The target is the bacterial large ribosomal subunit protein uL18.

Target sequence: MKDKIEKRLRRKAHIKKVMKNNTKPRLCVFKSLNNIYAQVFSPDNNVLAQASSLSKGIKEKIKGHSGNVEAAKIVGMEIAELCKQKSIIDVAFDRNGYIYHGRVKALADAARENGLNF

Starting binder sequence: DDDDEGMMATVVSANGREYTGDVVYAEYRGRLRAAVMVPVNDPPLPYLLRRSGRLYRRNSNRPLFRVRSERMLRLILRQLERVARRRGYRQ

Predicted complex (target, then binder):
């Protein structure tokens, strides 16, 4: 009894996790040496919100190089604010194969601190 | 971070307009892909590069841009191989 119930519960939890991740918007990060970009896609791959170190309002706030950690924090703050304006709070974070350090982590931490849940 | 050179690419739309944007290397469906952040949108959106030099929106087979020069295309593809090895992708 316990063995069969546990298998069913594990299977249900796995399916629920997969379904949950497929139905949430995705916060995606792209970066180059000079810039960092945050984009939120619907499950259907429509752009719901976007911010980058090249955006006019964000570029003015960045002191120094647009590819630094401070720029990433500002981008993270802005994407979170844009999402909140559209009532988007729960997202899946997609690091796009980047290591979760430096600018990627700074962006994610700032977005989380500013209200996004992931 | 361990990103590569600040490479930019010039791409051409079907109507002949040229755009210059950052080349980025990001995972898509388990593989590392090159993309150009084309400023036809503000802020720029990623367009995925294929070996032919054509650029596509995610989940589309309709090419929207092409890399203007074969030399630039070769440089991007060579750099993709370098970045893939560095990040542990086998492609």
């Amino acid at each position: 009894m316990k063995d069969k119930i546990e298998k069913r519960l594990r299977r249900k939890a796995h399916i629920k996790k997969v379904m949950k991740n497929n139905t949430k918007p995705r916060l995606c990060v792209f970066k180059s040496l000079n810039n960092i970009y945050a984009q939120v896609f619907s499950p259907d791959n429509n752009v719901l919100a976007q911010a980058s170190s090249l955006s006019k309002g964000i570029k003015e706030k960045i002191k120094g190089h647009s590819g630094n950690v401070e720029a990433a924090k500002i981008v993270g703050m802005e994407i979170a604010e844009l999402c909140k304006q559209k009532s988007i709070i729960d997202v899946a974070f997609d690091r796009n194969g980047y290591i979760y350090h430096g600018r990627v982590k700074a962006l994610a931490d700032a977005a989380r601190e500013n209200g996004l849940n992931f | 971070d361990d990103d590569d050179e600040g490479m930019m690419a010039t791409v051409v739309s079907a109507n002949g307009r040229e755009y210059t944007g950052d080349v980025v290397y990001a995972e898509y469906r388990g593989r590392l892909r090159a993309a150009v952040m084309v400023p036809v949108n503000d802020p720029p959106l990623p367009y995925l590069l294929r070996r032919s030099g054509r650029l596509y929106r995610r989940n589309s087979n309709r090419p929207l841009f092409r890399v203007r020069s074969e030399r630039m295309l070769r440089l991007i593809l060579r750099q993709l191989e370098r970045v893939a090895r560095r990040r542990g992708y086998r492609q």

All structures and binding effects described here, however plausible, are computed rather than measured.

## Candidate 1: D22E and R87E

Binder Asp22, in strand 2, hydrogen-bonds to target Ser32, Asn35 and Tyr37, while Arg87, in the binder's helix, rests against target Tyr98. With both changed to glutamate, predicted binding is reduced, and the pair is dropped. The binder cannot be placed reliably, and neither substitution can be blamed alone.

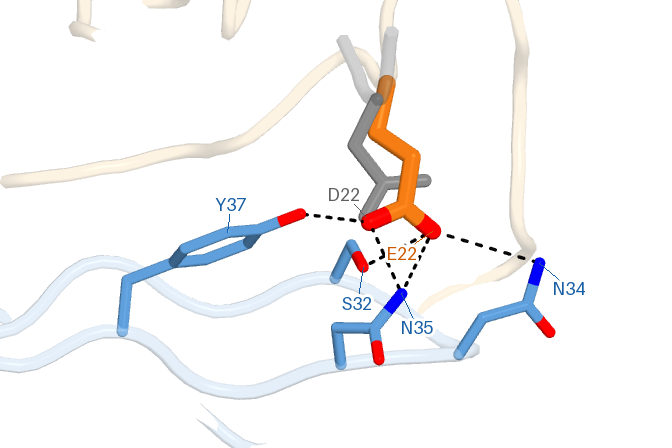
D22E near target Ser32, Asn35 and Tyr37, with the old side chain gray, the new one orange and target residues blue. Dashes in these pictures mark polar contacts in a single prediction; only those that persist from model to model count as bonds in the text.

## Candidate 2: D1E

Asp1, at the binder's N-terminus, only grazes target Lys31, His101, Gly102 and Arg103. Glutamate leaves predicted binding essentially unchanged and is not kept. It forms a salt bridge and a hydrogen bond with target Arg103, but binder Asp3 loses its salt bridge to target Lys31, so gain and loss may cancel.

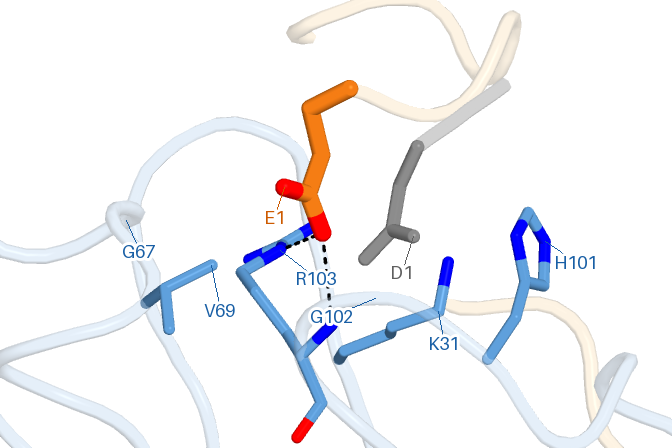
D1E near target Lys31, His101, Gly102 and Arg103.

## Candidate 3: R58M

Arg58, in a binder loop, lies close to another positive charge, target Arg26. Methionine is predicted to be harmless but no better, so the starting design stands. It removes the like charge and meets target Phe41, apparently with little net benefit.

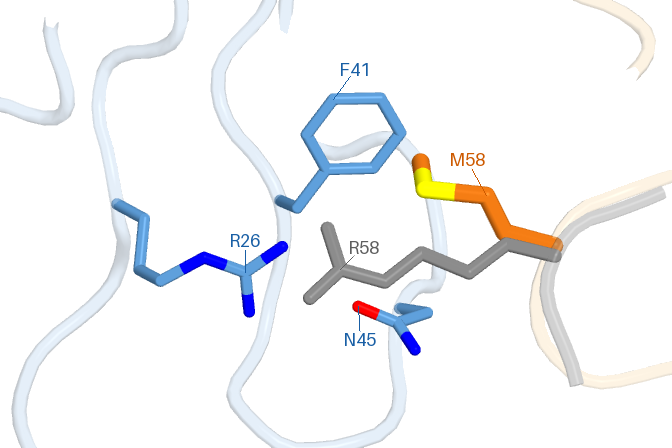
R58M beside target Arg26, Phe41 and Asn45.

## Candidate 4: P43R

Binder Pro43, in strand 4, sits against target Gln50. With arginine, predicted binding is improved, and this becomes the best design so far. The contacts do not explain why: arginine only brushes Gln50, and binder Pro44 loses touch with target Leu54. Possibly the strand benefits from shedding proline's backbone constraint.

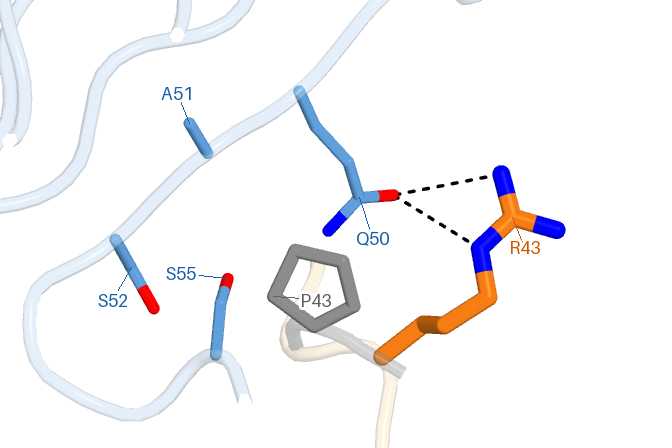
P43R beside target Gln50, Ala51 and Ser52.

## Candidate 5: R29N and L45Q

Binder Arg29, in a loop, has no lasting target contact, while Leu45, in strand 4, leans on target Val47. Predicted binding is about the same after both substitutions, and neither is retained. Gln45 still meets target Val47, suggesting that this contact does not require a purely hydrophobic side chain.

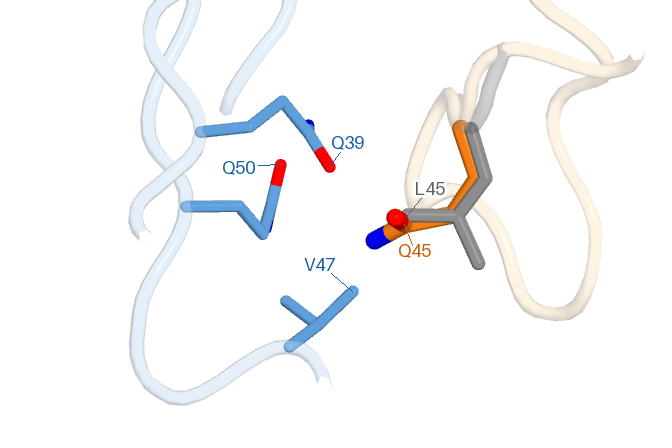
L45Q near target Gln39, Val47 and Gln50.

## Candidate 6: L64A

Leu64, in binder strand 6, makes no persistent contact with the target. Trimming it to alanine leaves the candidate level by the score, and the best design so far stands. Elsewhere, binder Arg58 meets target Phe41 and binder Asn59 meets target Asn45, without evident benefit.

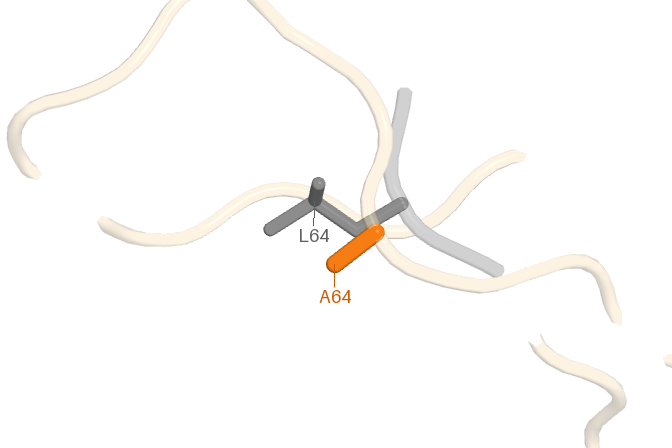
L64A, with no target residue close enough to be drawn.

## Candidate 7: A35S

Ala35, in binder strand 3, also lacks a stable target contact. Serine is predicted to improve binding and is carried forward with P43R. It makes no stable contact either, but binder Asp2 gains a salt bridge to target Arg103, and binder Ala26 reaches target Tyr98. The effect is probably indirect, perhaps a small adjustment of the binder's sheet.

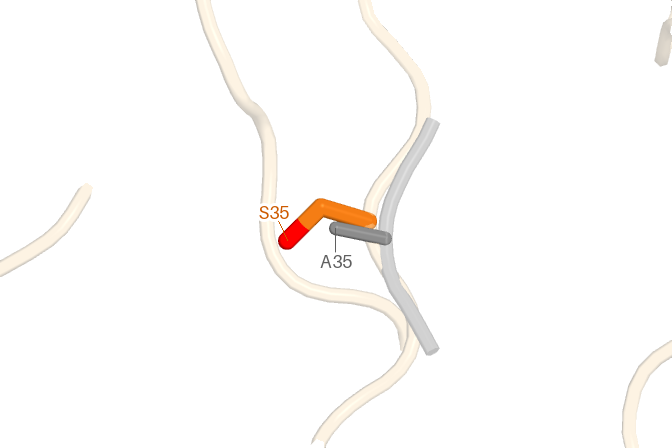
A35S, with no target residue near enough to show.

## Candidate 8: D3S and P44D

In the binder's opening loop, Asp3 now only skims target Lys31. Binder Pro44, in strand 4, lies against target Tyr37 and Leu54 and makes a backbone hydrogen bond to Gln39. Predicted binding is much weaker with the two substitutions, which are discarded. No reliable complex emerges. A charge beside aromatic and aliphatic groups could be costly, although P44D is not tested alone.

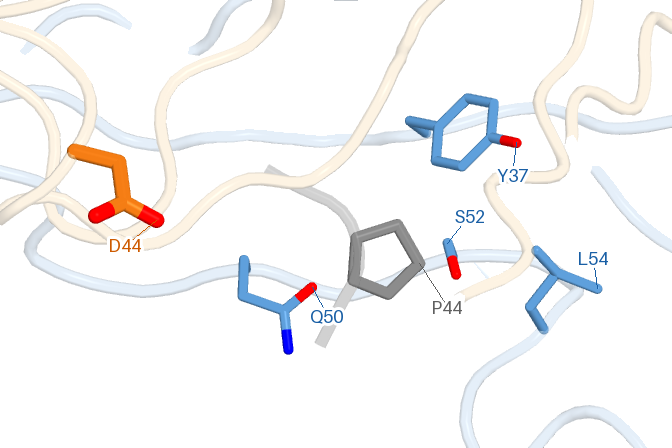
P44D laid onto the earlier design's pose, near target Tyr37, Gln50 and Leu54.

## Candidate 9: D22T

Binder Asp22 still hydrogen-bonds to target Ser32, Asn35 and Tyr37. Threonine is predicted to impair binding, so aspartate stays. Thr22 loses those bonds and scarcely reaches Ser32 and Tyr37, although binder Arg43 gains contact with target Gln50. A lone hydroxyl probably cannot replace a carboxylate that accepts hydrogen bonds from several directions.

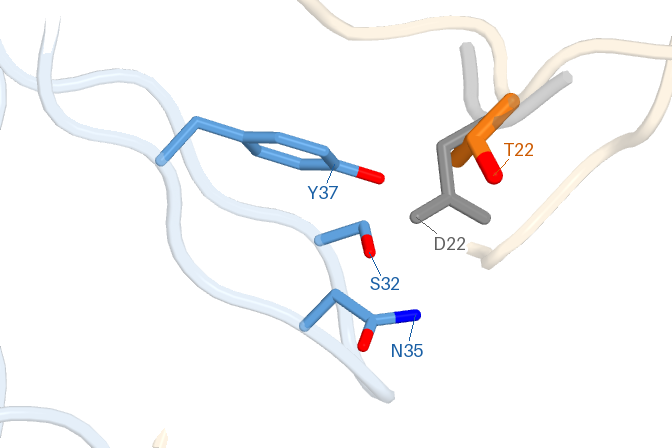
D22T facing target Ser32, Asn35 and Tyr37.

## Candidate 10: G6T and R87Y

Gly6, in a binder loop, lightly touches target Leu33, and binder Arg87 lies against target Tyr98. The double substitution is far inferior by the score and is set aside. With no dependable placement of the binder, the contacts cannot show whether the branched threonine, the aromatic ring or both are responsible.

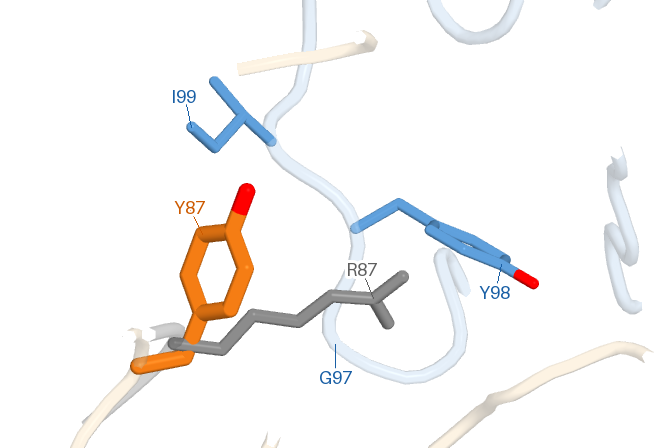
R87Y laid onto the earlier design's pose, near target Gly97, Tyr98 and Ile99.

## Candidate 11: E27D

Binder Glu27, in strand 2, rests against target Asn96, and their backbones share a hydrogen bond. Shortening it to aspartate leaves predicted binding effectively unchanged, and glutamate is retained. Both interactions survive, and binder Arg43 gains contact with target Gln50. Side-chain length seems to matter little here.

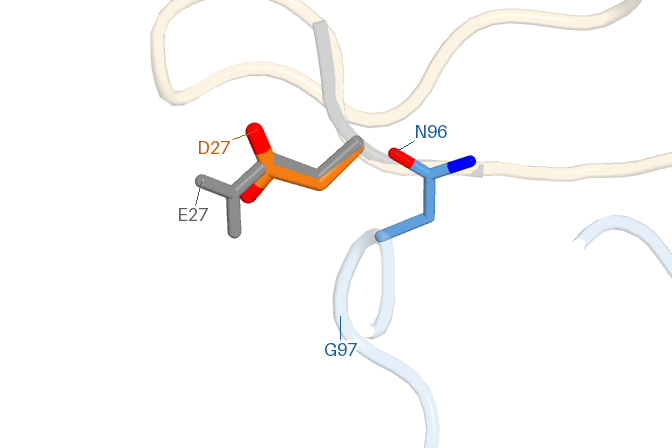
E27D beside target Asn96 and Gly97.

## Candidate 12: E27Q

Glutamine keeps the length of binder Glu27, the partner of target Asn96, but removes its charge. This substitution is predicted to be harmless and is not adopted. The Asn96 interactions persist, with added contact to target Gly97. Together, the two variants suggest that this position works mainly through its backbone.

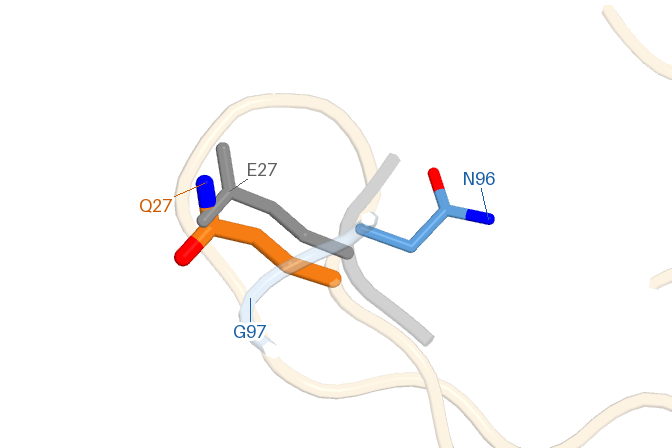
E27Q beside target Asn96 and Gly97.

## Candidate 13: Y25M and P44F

Binder Tyr25, in strand 2, makes a backbone hydrogen bond to target Tyr98, while binder Pro44 contacts target Tyr37, Leu54 and Gln39. Predicted binding is greatly reduced, and the pair is rejected. The binder's position becomes uncertain. Phenylalanine may be too bulky for proline's niche, but losing Tyr25 could also matter.

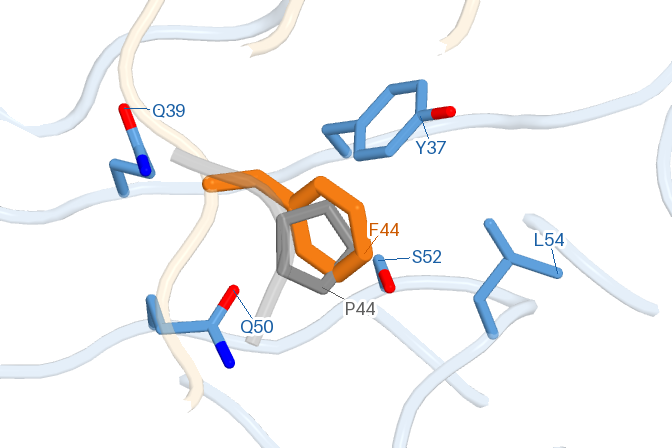
P44F near target Tyr37, Gln39 and Leu54.

## Candidate 14: M37W

Met37, in binder strand 3, nestles against the rings of target Phe30 and Tyr37. Tryptophan is predicted to be very harmful and is not kept. It touches both rings and target Gln39, but the binder shifts. Although binder Pro44 gains a backbone hydrogen bond to target Gln50, binder Tyr25 loses its bond to target Tyr98, and binder Ala26 parts from target Asn96 and Tyr98. The rigid indole probably pries strand 2 away where flexible methionine fits.

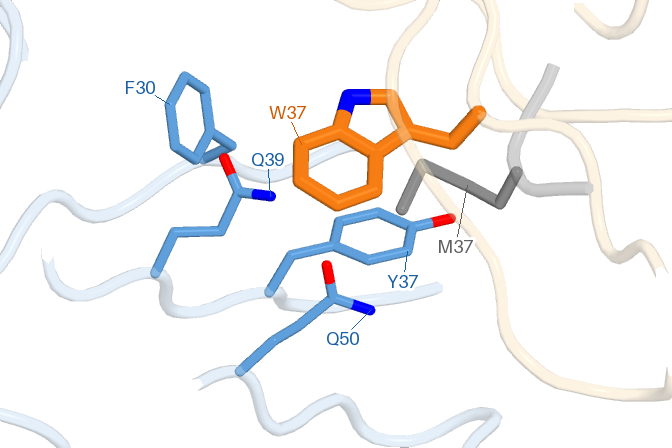
M37W against target Phe30, Tyr37 and Gln39.

## Candidate 15: V24Q

Binder Val24, in strand 2, makes a hydrophobic contact with target Phe30. With glutamine, predicted binding is far weaker, so valine remains. Gln24 keeps that contact and hydrogen-bonds to target Tyr98 and the Lys31 backbone. However, binder Asp2 loses its salt bridge to target Arg103, and binder Asp22 and Ala26 lose their packing against target Tyr37 and Tyr98, respectively. The new bonds may not repay the cost of burying an amide and disturbing its neighbours.

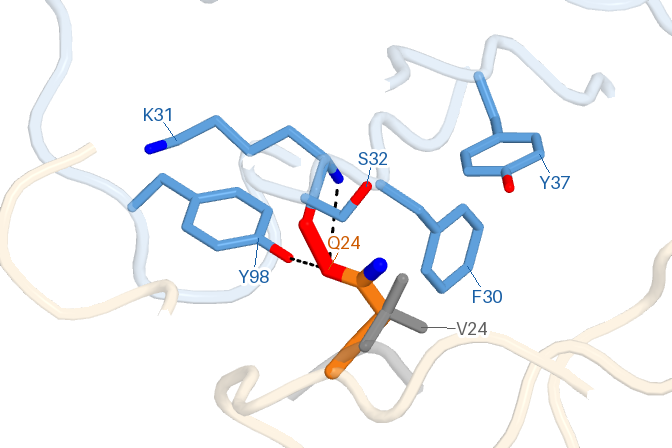
V24Q among target Phe30, Lys31 and Tyr98.

## Candidate 16: G6S and L64A

Binder Gly6 only grazes target Leu33, and binder Leu64 has no lasting target contact. Predicted binding is stronger with the pair, and both join P43R and A35S in the best design so far. Ser6 settles against target Leu33, while binder Arg43 and Arg58 gain contacts with target Gln50 and Phe30, respectively. L64A alone is neutral in an earlier background, which points to serine, though the two may act together.

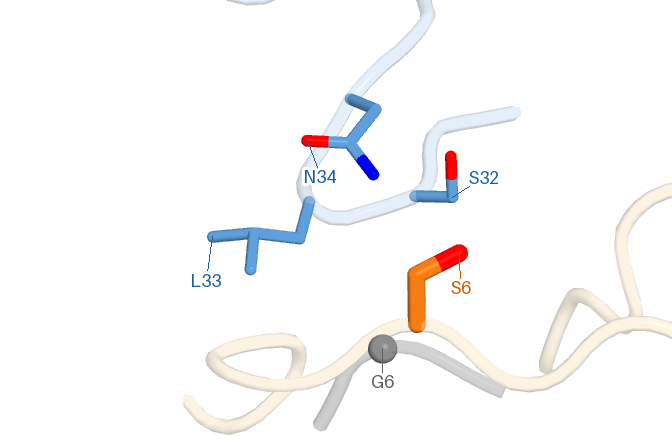
G6S near target Ser32, Leu33 and Asn34.

## Candidate 17: R43P

Binder Arg43 now rests against target Gln50, and this substitution restores the original proline. The candidate is far inferior by the score, so arginine stays. Proline touches target Gln50 and Ala51, but binder Leu45 loses contact with target Val47. This agrees with candidate 4 and again suggests that proline here constrains strand 4 unfavorably.

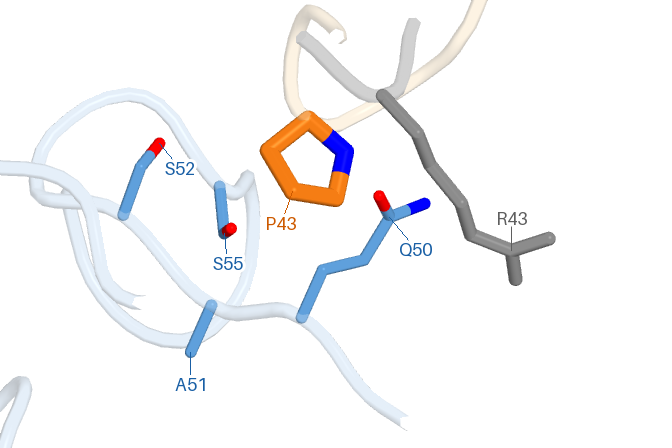
R43P beside target Gln50, Ala51 and Ser52.

## Candidate 18: R58L

Binder Arg58 now lies along target Phe30, Phe41 and Asn45. Predicted binding is practically unchanged with leucine, which is not taken up. It keeps the Phe41 and Asn45 contacts but loses Phe30. As with methionine, the positive charge appears dispensable.

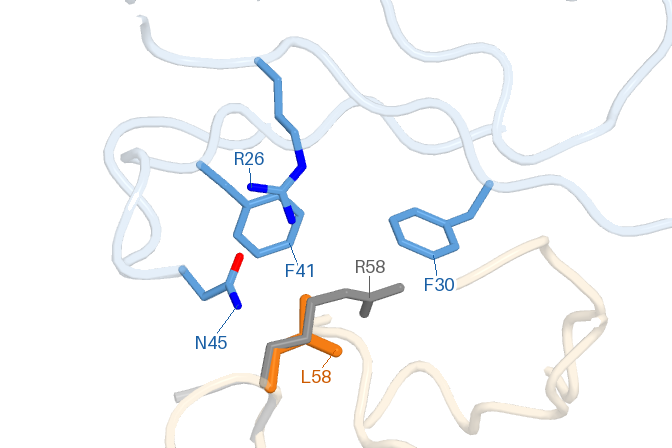
R58L near target Phe30, Phe41 and Asn45.

## Candidate 19: D3Y and P46N

Binder Asp3 no longer has a stable target contact, whereas Pro46, in strand 4, fits against target Phe30, Gln39 and Phe41. The substitutions are predicted to impair binding severely and are dropped. No trustworthy arrangement of the complex results. A polar asparagine facing the phenylalanine rings is a plausible cause, but D3Y cannot be excluded.

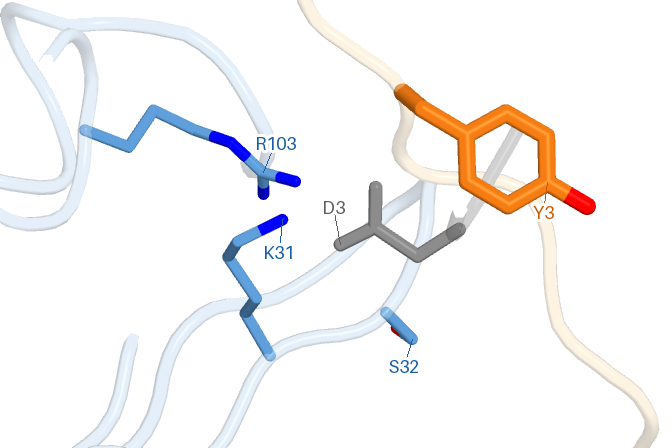
D3Y laid onto the earlier design's pose, near target Lys31, Ser32 and Arg103.

## The resulting design

The best design overall is candidate 16, carrying G6S, A35S, P43R and L64A. Its predicted binding is much stronger than that of the starting design, and its interface is modelled with confidence.

Final binder sequence: DDDDESMMATVVSANGREYTGDVVYAEYRGRLRASVMVPVNDRPLPYLLRRSGRLYRRNSNRPAFRVRSERMLRLILRQLERVARRRGYRQ

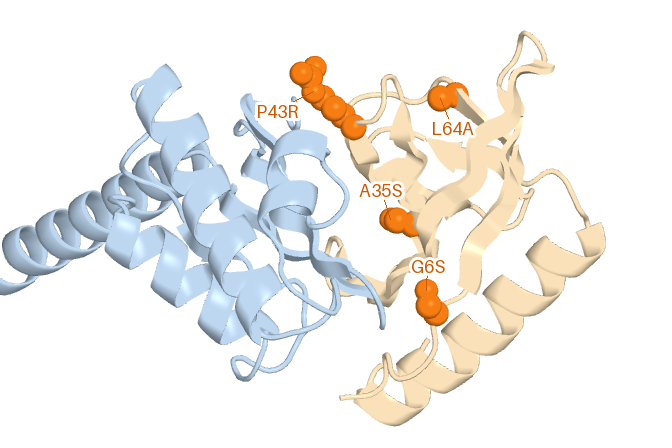
The whole final complex, with the target pale blue, the binder pale orange and side chains that differ from the start as orange spheres.

## What this target wants

The predictions favor modestly sized nonpolar side chains over target Phe30, Tyr37 and Phe41, supplied by binder Val24, Ala26, Met37, Pro44 and Pro46. Beside this patch, they favor aspartate at binder position 22 for target Ser32, Asn35 and Tyr37, and backbone hydrogen bonds from binder positions 25 and 27 to target Tyr98 and Asn96. In the binder they also prefer arginine over proline at 43, serine at 35 and probably serine at 6. Positions 27, 45 and 58 tolerate the replacements tried.

The predictions argue against tryptophan at binder position 37, glutamine at 24 and threonine at 22. Replacing binder Tyr25, Pro44, Pro46 or Arg87 also looks risky, though that evidence comes only from paired substitutions. Extra contacts are not favored when they come at the expense of the existing fit along strand 2.